Redesigning a three-helix minibinder against a monooxygenase-family protein, one variant at a time

The target is an antibiotic biosynthesis monooxygenase from Marivivens, and the sequence shown may be only one domain of it. Its sequence is: MYKFIISIDCLPGTRGKILERAPEAQAATRAEEGCIQYDFFACTDKPDRLVFVETGVDQAAHDFHMEQQHTKDFIAYHEQFNEKLVFETINVASGE

The site combines a greasy patch with a charged rim. Ile6, Phe52, Leu85, Val86 and Phe87 come from strands, and Met66 and Ile75 from helices. Around them sit the target's Asp63, Glu67, Lys72, His78, Glu79, Gln80 and Glu83, with Leu11 and Asn82 in loops. The binder is an 84-residue minibinder that reaches this surface with a loop (residues 37 and 38), its second helix and its third. The starting design was: MTLKEVAEKAYDETLERLEEKEGLSEKSFDEDGAVIWKMIYPFLQYYSEYMEPYREELGVTYEEIRKMRVEVTEERAEENRARR

Backbone model:
Amino acid sequence: MYKFIISIDCLPGTRGKILERAPEAQAATRAEEGCIQYDFFACTDKPDRLVFVETGVDQAAHDFHMEQQHTKDFIAYHEQFNEKLVFETINVASGE
Amino acid sequence: MTLKEVAEKAYDETLERLEEKEGLSEKSFDEDGAVIWKMIYPFLQYYSEYMEPYREELGVTYEEIRKMRVEVTEERAEENRARR
């Protein structure tokens, strides 16, 4: 299982441009066999900040996701509005 | 330093950080000579972190930085293809 959190501080006034495309990105990614989670979140008090969370079954699922044209197209779209991006790998403790 | 010169250094430093932090290796380059897509997010993060102090100093916009990053990235990919 992998989990990534991607935090984006958008150029002023551009978060909505990314969020307009988020339902399409969510639908396409969630249709991938190995996808567990792909959710976008808007920060309630920072109008130019968003976060999205990616969770999948294994590395092969992540490799497949990153190879899809819809993924490449969405990244090319949103990165033009990124002021700052932070990528975080979340290590999920196994066990109870 | 010019924007291009800084961007070239940013690219090279980003690859060094990817090697240290993310396991970049010769296998991390695709058949076109570009860094594989699964490393795109840490690449974008590290590149922008390097560029930020220079952005104010050079008086350039985020769009100008992005365009130069794309240009430098393509030049480096072409050089990588030529070595293979």
């Amino acid at each position: 299982m992998y989990k990534f959190i991607i935090s984006i501080d958008c150029l002023p006034g551009t978060r909505g441009k990314i969020l307009e495309r988020a339902p399409e990105a969510q639908a396409a990614t969630r249709a991938e066999e190995g996808c567990i989670q792909y959710d976008f979140f808007a920060c309630t008090d920072k109008p130019d900040r968003l976060v999205f969370v990616e969770t999948g079954v294994d590395q092969a699922a992540h490799d497949f996701h990153m190879e899809q044209q819809h993924t490449k197209d969405f990244i090319a779209y949103h990165e033009q509005f990124n002021e700052k991006l932070v990528f975080e790998t979340i290590n999920v403790a196994s066990g109870e | 330093m010019t924007l291009k010169e800084v961007a070239e250094k940013a690219y090279d430093e980003t690859l060094e950080r990817l090697e240290e932090k993310e396991g970049l290796s010769e296998k991390s380059f695709d058949e076109d000579g570009a860094v594989i897509w699964k490393m795109i997010y840490p690449f974008l993060q590290y590149y922008s972190e390097y560029m930020e102090p220079y952005r104010e100093e050079l008086g350039v916009t985020y769009e100008e930085i992005r365009k130069m990053r794309v240009e430098v990235t393509e030049e480096r990919a072409e050089e990588n293809r030529a070595r293979r």

None of this was tested at the bench: the structures are computed, and each effect was called from how a structure prediction model scored the interface. Each variant was compared with the baseline, meaning the best design so far.

The first variant was W37M, in the binder's loop. Trp37 lay against the target's Met66, Lys72 and Ile75. The predicted effect of W37M on binding was neutral, so Trp37 stayed. Met37 kept Met66 and Lys72 but lost Ile75. Methionine is also greasy, which probably let it stand in for most of the larger ring.

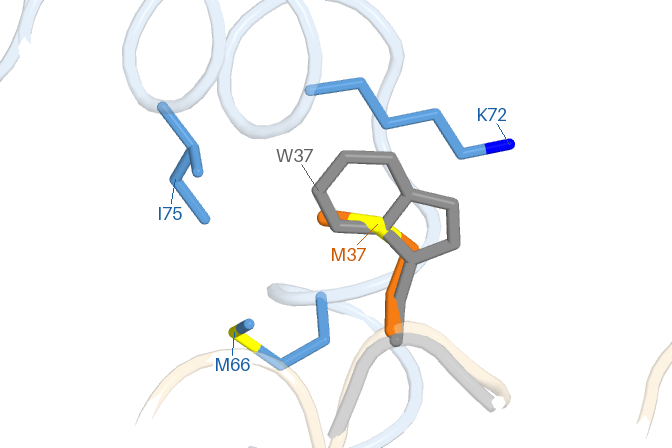
W37M, with the old side chain in gray, the new one in orange and the target's Met66, Lys72 and Ile75 in blue. Only one of the repeated predictions is pictured each time, with dashes for its possible hydrogen bonds; the text follows the consensus of the predictions, so the two can differ.

Next door, K38T replaced a lysine that formed a salt bridge with the target's Asp63 and rested on Met66. The computed verdict on K38T was reduced binding, and Lys38 was kept. Thr38 still touched Asp63 and Met66, but without a charge to pair with the aspartate. That loss may have contributed, though the contacts don't prove it was the whole cause.

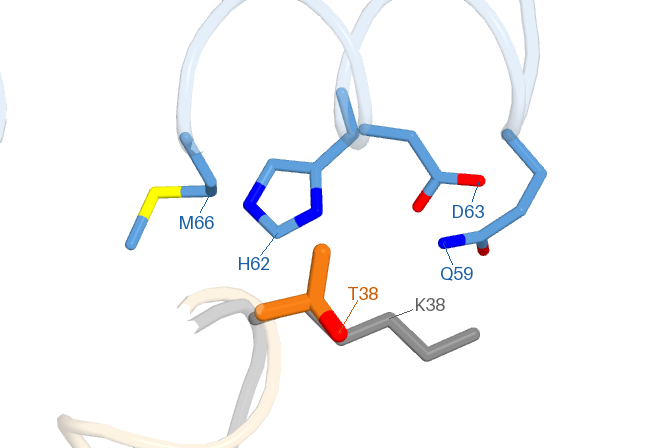
K38T, drawn with the target's Gln59, His62, Asp63 and Met66.

Q45H came next, on the second helix. Gln45 packed against the target's Leu85 and Val86, and its side chain hydrogen-bonded to the backbone of Phe87. Carrying Q45H, the complex was predicted to be more stable than the baseline, so His45 was carried forward. His45 kept all of those contacts and added packing on Phe87. An aromatic ring that can still hydrogen-bond plausibly suits this greasy strand.

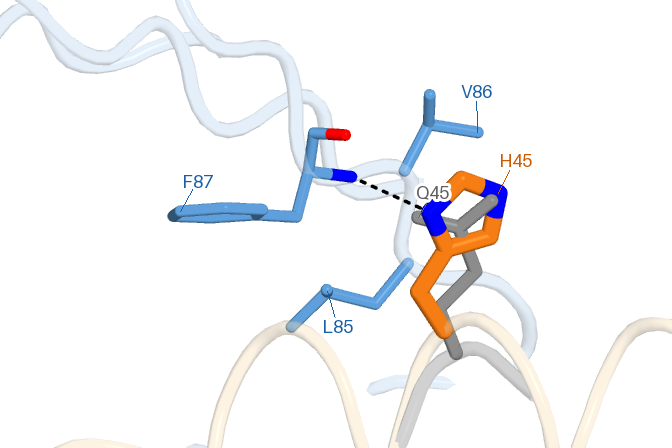
Q45H, drawn with the target's Leu85, Val86 and Phe87.

H45Y then tried a different ring at the same spot, where His45 had the contacts just described. H45Y appeared inconsequential for binding in the prediction, and His45 stayed. Tyr45 packed on the same three target residues but lost the hydrogen bond to Phe87's backbone. Its larger aromatic surface may have made up for that.

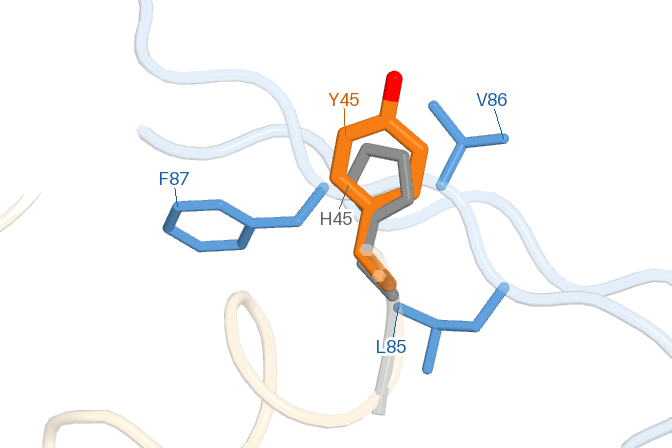
H45Y, drawn with the target's Leu85, Val86 and Phe87.

The next variant paired Y41F with E63D. Tyr41 sat deep in the patch, touching the target's Ile6, Phe52, Ile75, His78, Leu85 and Phe87 and hydrogen-bonding to His78. Glu63, on the third helix, made only slight contact with Leu11. As a variant of the baseline, Y41F + E63D was predicted to be an equally effective binder, and neither substitution was kept. Phe41 held every packing contact but could not make the hydrogen bond, and Asp63 of the binder touched nothing steadily. The preserved ring packing probably mattered most, though the pair can't be split.

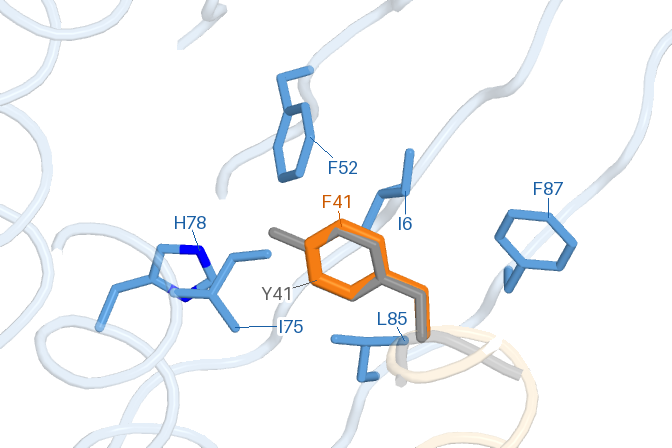
Y41F, drawn with the target's Ile6, Phe52, Ile75, His78, Leu85 and Phe87.

R66K swapped one positive residue for another on the third helix. Arg66 formed a salt bridge with the target's Glu79 and packed on Gln80. R66K was predicted to weaken binding to the target, so Arg66 stayed. Lys66 had only faint contact with either residue. Lysine carries the same charge on a slimmer side chain, so charge alone was apparently not enough here.

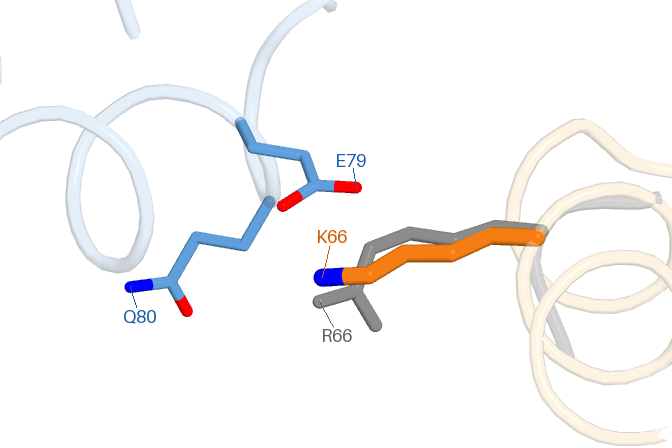
R66K, drawn with the target's Glu79 and Gln80.

E63D + R69Q followed, also on the third helix. Glu63 again had only slight contact with Leu11, while Arg69 formed a salt bridge with the target's Glu79. The predicted effect of the pair on binding was strongly negative, and both were dropped. The model no longer placed the binder with any confidence, so there were no new contacts to read. E63D had been tolerated alongside Y41F, which points suspicion at the lost charge of Arg69, but R69Q was never tried alone.

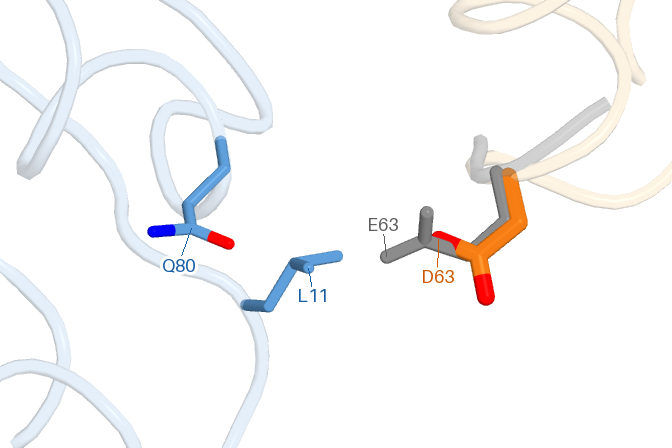
E63D, with the variant laid onto the earlier design's pose and the target's Leu11 and Gln80 drawn.

Y62F removed a hydroxyl from the third helix. Tyr62 packed on the target's Leu11, Asn82 and Glu83, and its side chain hydrogen-bonded to the backbones of Glu79 and Asn82. The computed verdict on Y62F was improved binding, and Phe62 joined the baseline. It gave up both hydrogen bonds, kept the packing and added Gln80. The likely reading is that the ring matters here more than the hydroxyl.

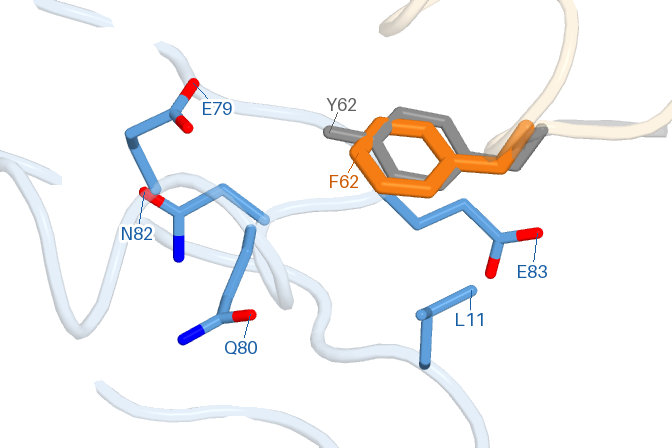
Y62F, drawn with the target's Leu11, Glu79, Gln80, Asn82 and Glu83.

P42A + F62M changed two helices at once. Pro42 rested on the target's Phe87, and Phe62 on Leu11, Gln80, Asn82 and Glu83. Carrying P42A + F62M, the complex was predicted to be far less stable than the baseline, and both were rejected. Again the model settled on no trustworthy placement. Losing the aromatic ring at 62 may have hurt, but the proline changed too, so the blame can't be assigned.

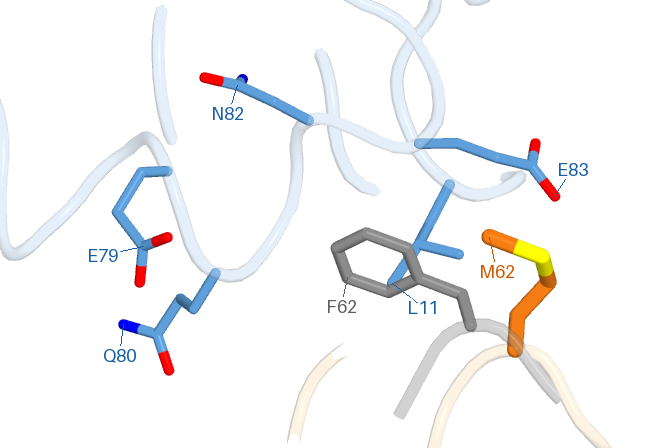
F62M, with the variant laid onto the earlier design's pose and the target's Leu11, Glu79, Gln80, Asn82 and Glu83 drawn.

K38S returned to the loop, where Lys38 still held its salt bridge with the target's Asp63. K38S appeared inconsequential for binding in the prediction, and Lys38 remained. Ser38 touched Met66 instead, and the binder's Trp37 regained contact with Met66 too. Losing the charge was therefore not costly in itself, which suggests that the threonine tried earlier suffered from something more, perhaps its extra bulk.

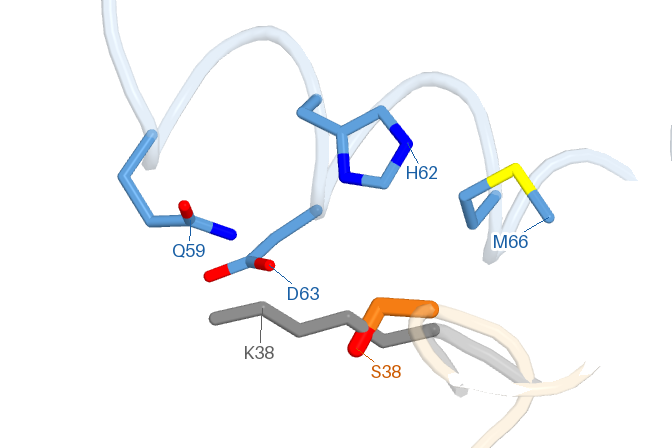
K38S, drawn with the target's Gln59, His62, Asp63 and Met66.

W37M + K38S then combined two substitutions already seen singly. Trp37 was touching the target's Lys72 and Ile75, and Lys38 was paired with Asp63. As a variant of the baseline, W37M + K38S was predicted to be a stronger binder, and both were carried forward. Met37 packed on Met66, Glu67 and Lys72, Ser38 hydrogen-bonded to Asp63, and Tyr41 gained Met66. K38S had just been neutral beside Trp37, so the gain seems to need the two together, perhaps because smaller side chains let the loop settle differently.

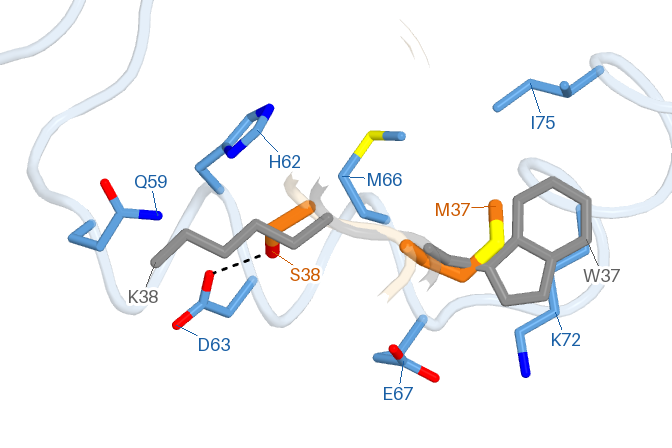
W37M + K38S, drawn with the target's Gln59, His62, Asp63, Met66, Glu67, Lys72 and Ile75.

M37F + Y41F put phenylalanine at two neighboring contact points. Met37 had the contacts just listed, and Tyr41 packed across the greasy patch and hydrogen-bonded to the target's His78. M37F + Y41F was predicted to weaken binding, so neither was kept. Phe37 traded Glu67 for Ile75, Phe41 lost Met66 and the hydrogen bond, and Ser38 lost its hydrogen bond to Asp63. Lost polar contacts may explain the drop, but the two changes can't be separated.

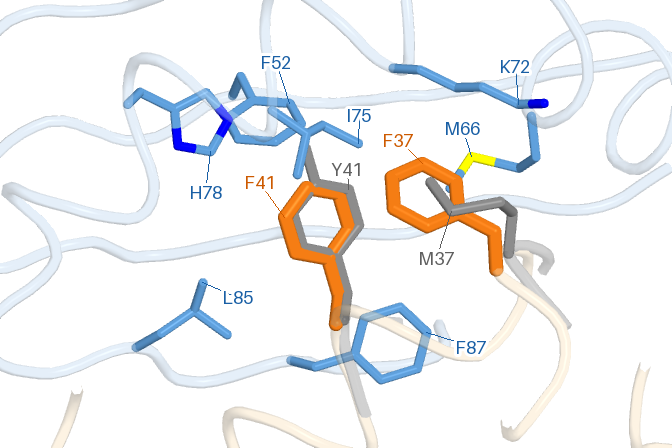
M37F + Y41F, drawn with the target's Phe52, Met66, Lys72, Ile75, His78, Leu85 and Phe87.

S25T was a small change in a loop where Ser25 had no steady contact with the target. The predicted effect of S25T on binding was neutral, and Ser25 stayed. Thr25 touched nothing either, as expected for a modest change away from the interface.

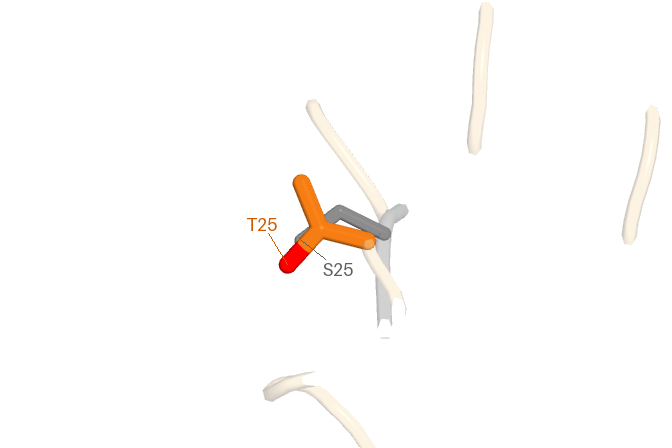
S25T, where no target residue is close enough to be drawn.

S38T + H45F changed the loop and the second helix. Ser38 hydrogen-bonded to the target's Asp63; His45 packed on Leu85, Val86 and Phe87 and hydrogen-bonded to Phe87's backbone. The computed verdict on S38T + H45F was greatly reduced binding, and both were discarded. Thr38 only grazed Met66, while Phe45 lost Val86 and had no polar group for the hydrogen bond. Either loss could have contributed.

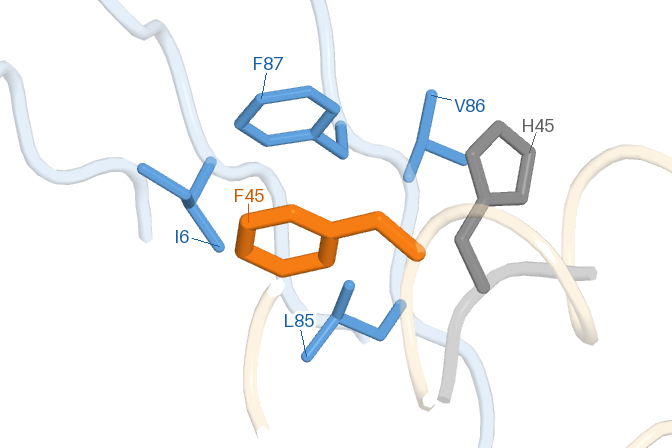
H45F, drawn with the target's Ile6, Leu85, Val86 and Phe87.

E19I + S25T touched two positions, on the first helix and in a loop, that had no steady contact with the target. Carrying both, the complex was predicted to be as stable as the baseline, which was left unchanged. Neither new residue reached the target, which fits the flat result.

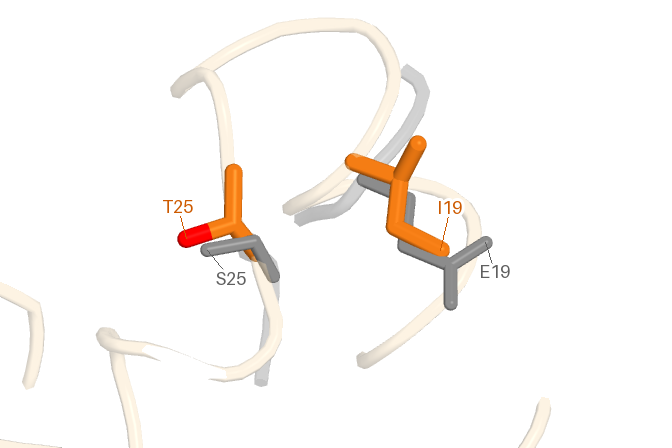
E19I + S25T, where no target residue is close enough to be drawn.

P42A + R55L worked on the second helix. Pro42 packed on the target's Phe87, and Arg55 formed a salt bridge with Glu83. P42A + R55L appeared highly detrimental to binding in the prediction, and the baseline held. Ala42 still touched Phe87, but Leu55 reached nothing, and Ser38's hydrogen bond to Asp63 also disappeared. An uncharged leucine cannot pair with a glutamate, a probable part of the damage.

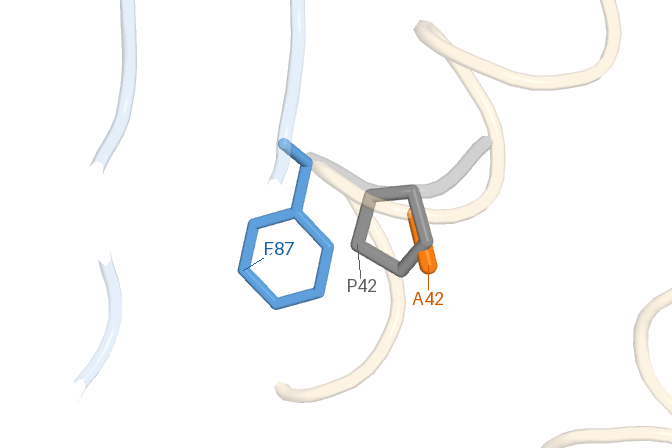
P42A, drawn with the target's Phe87.

E22K + M37Q came next. Glu22, on the first helix, was barely in reach of the target's Phe87, and Met37 packed on Met66, Glu67 and Lys72. As a variant of the baseline, E22K + M37Q was predicted to be a weaker binder, so neither was adopted. Gln37 kept all three contacts, while Lys22 made none and Ser38 lost its hydrogen bond. A polar side chain may suit Met66 less well, but the contacts don't settle it.

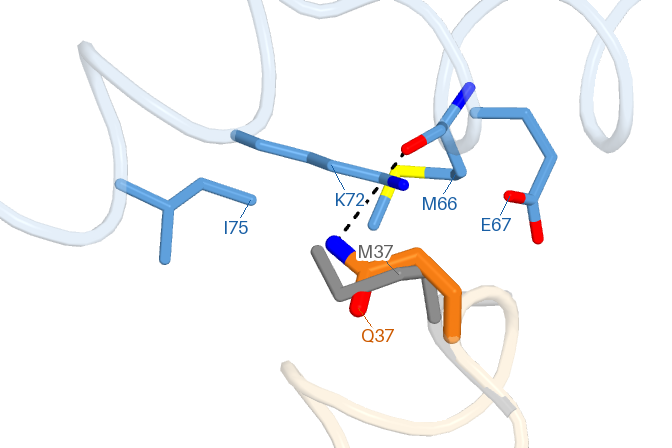
M37Q, drawn with the target's Met66, Glu67, Lys72 and Ile75.

The last variant, R55H, tested that arginine alone, with its salt bridge to the target's Glu83. R55H was predicted to weaken binding severely, and Arg55 stayed. His55 had no steady contact, and Phe62 lost Leu11 and Gln80. Histidine is shorter and mostly uncharged at neutral pH, so it was probably a poor partner for the glutamate.

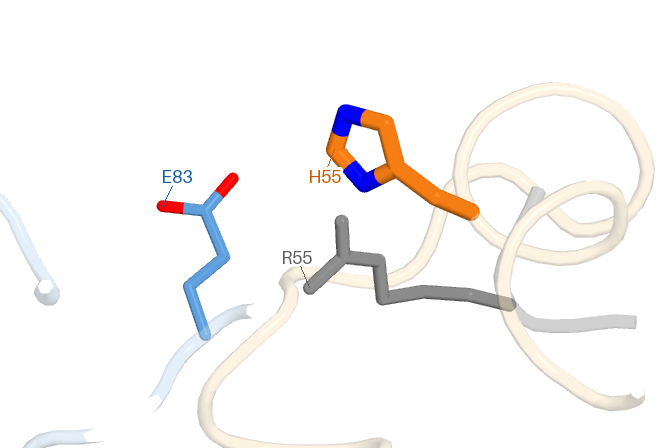
R55H, drawn with the target's Glu83.

The best design overall therefore carries W37M + K38S + Q45H + Y62F, and its predicted binding is far better than the starting design's. Its sequence is: MTLKEVAEKAYDETLERLEEKEGLSEKSFDEDGAVIMSMIYPFLHYYSEYMEPYREELGVTFEEIRKMRVEVTEERAEENRARR

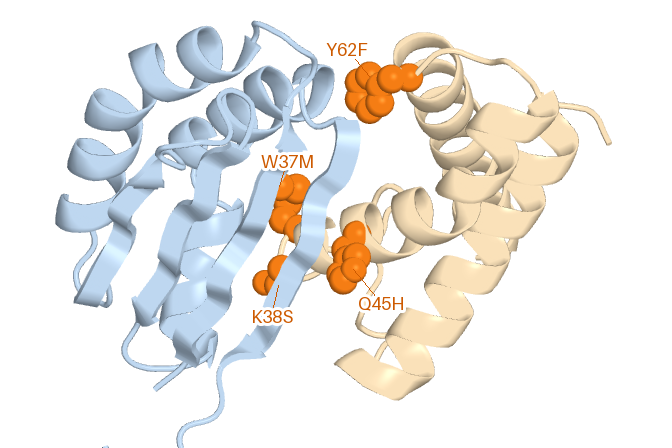
The whole final complex, with the target in pale blue, the binder in pale orange and the side chains that differ from the start as orange spheres.

What does this target want from a binder? The predictions favor aromatic rings over its greasy center. Position 41 packs there most widely; phenylalanine was tolerated once and appeared in a losing pair once, so tyrosine is the safer choice. Position 45 favors a ring, ideally one that also hydrogen-bonds to Phe87's backbone, and position 62 favors phenylalanine. Around the rim, arginines at 55, 66 and 69 answer the target's Glu83 and Glu79. The evidence is firmest at 55 and 66, where single substitutions lost out, and only suggestive at 69. In the loop, methionine at 37 with serine at 38 did best as a pair, while threonine at 38 fell short both times, once alongside another change. Proline at 42 is best left alone, since alanine was only tried in losing pairs. The things to avoid are giving up a rim arginine and trading away hydrogen bonds without gaining packing. Positions 19 and 25, away from the interface, offered no predicted gain.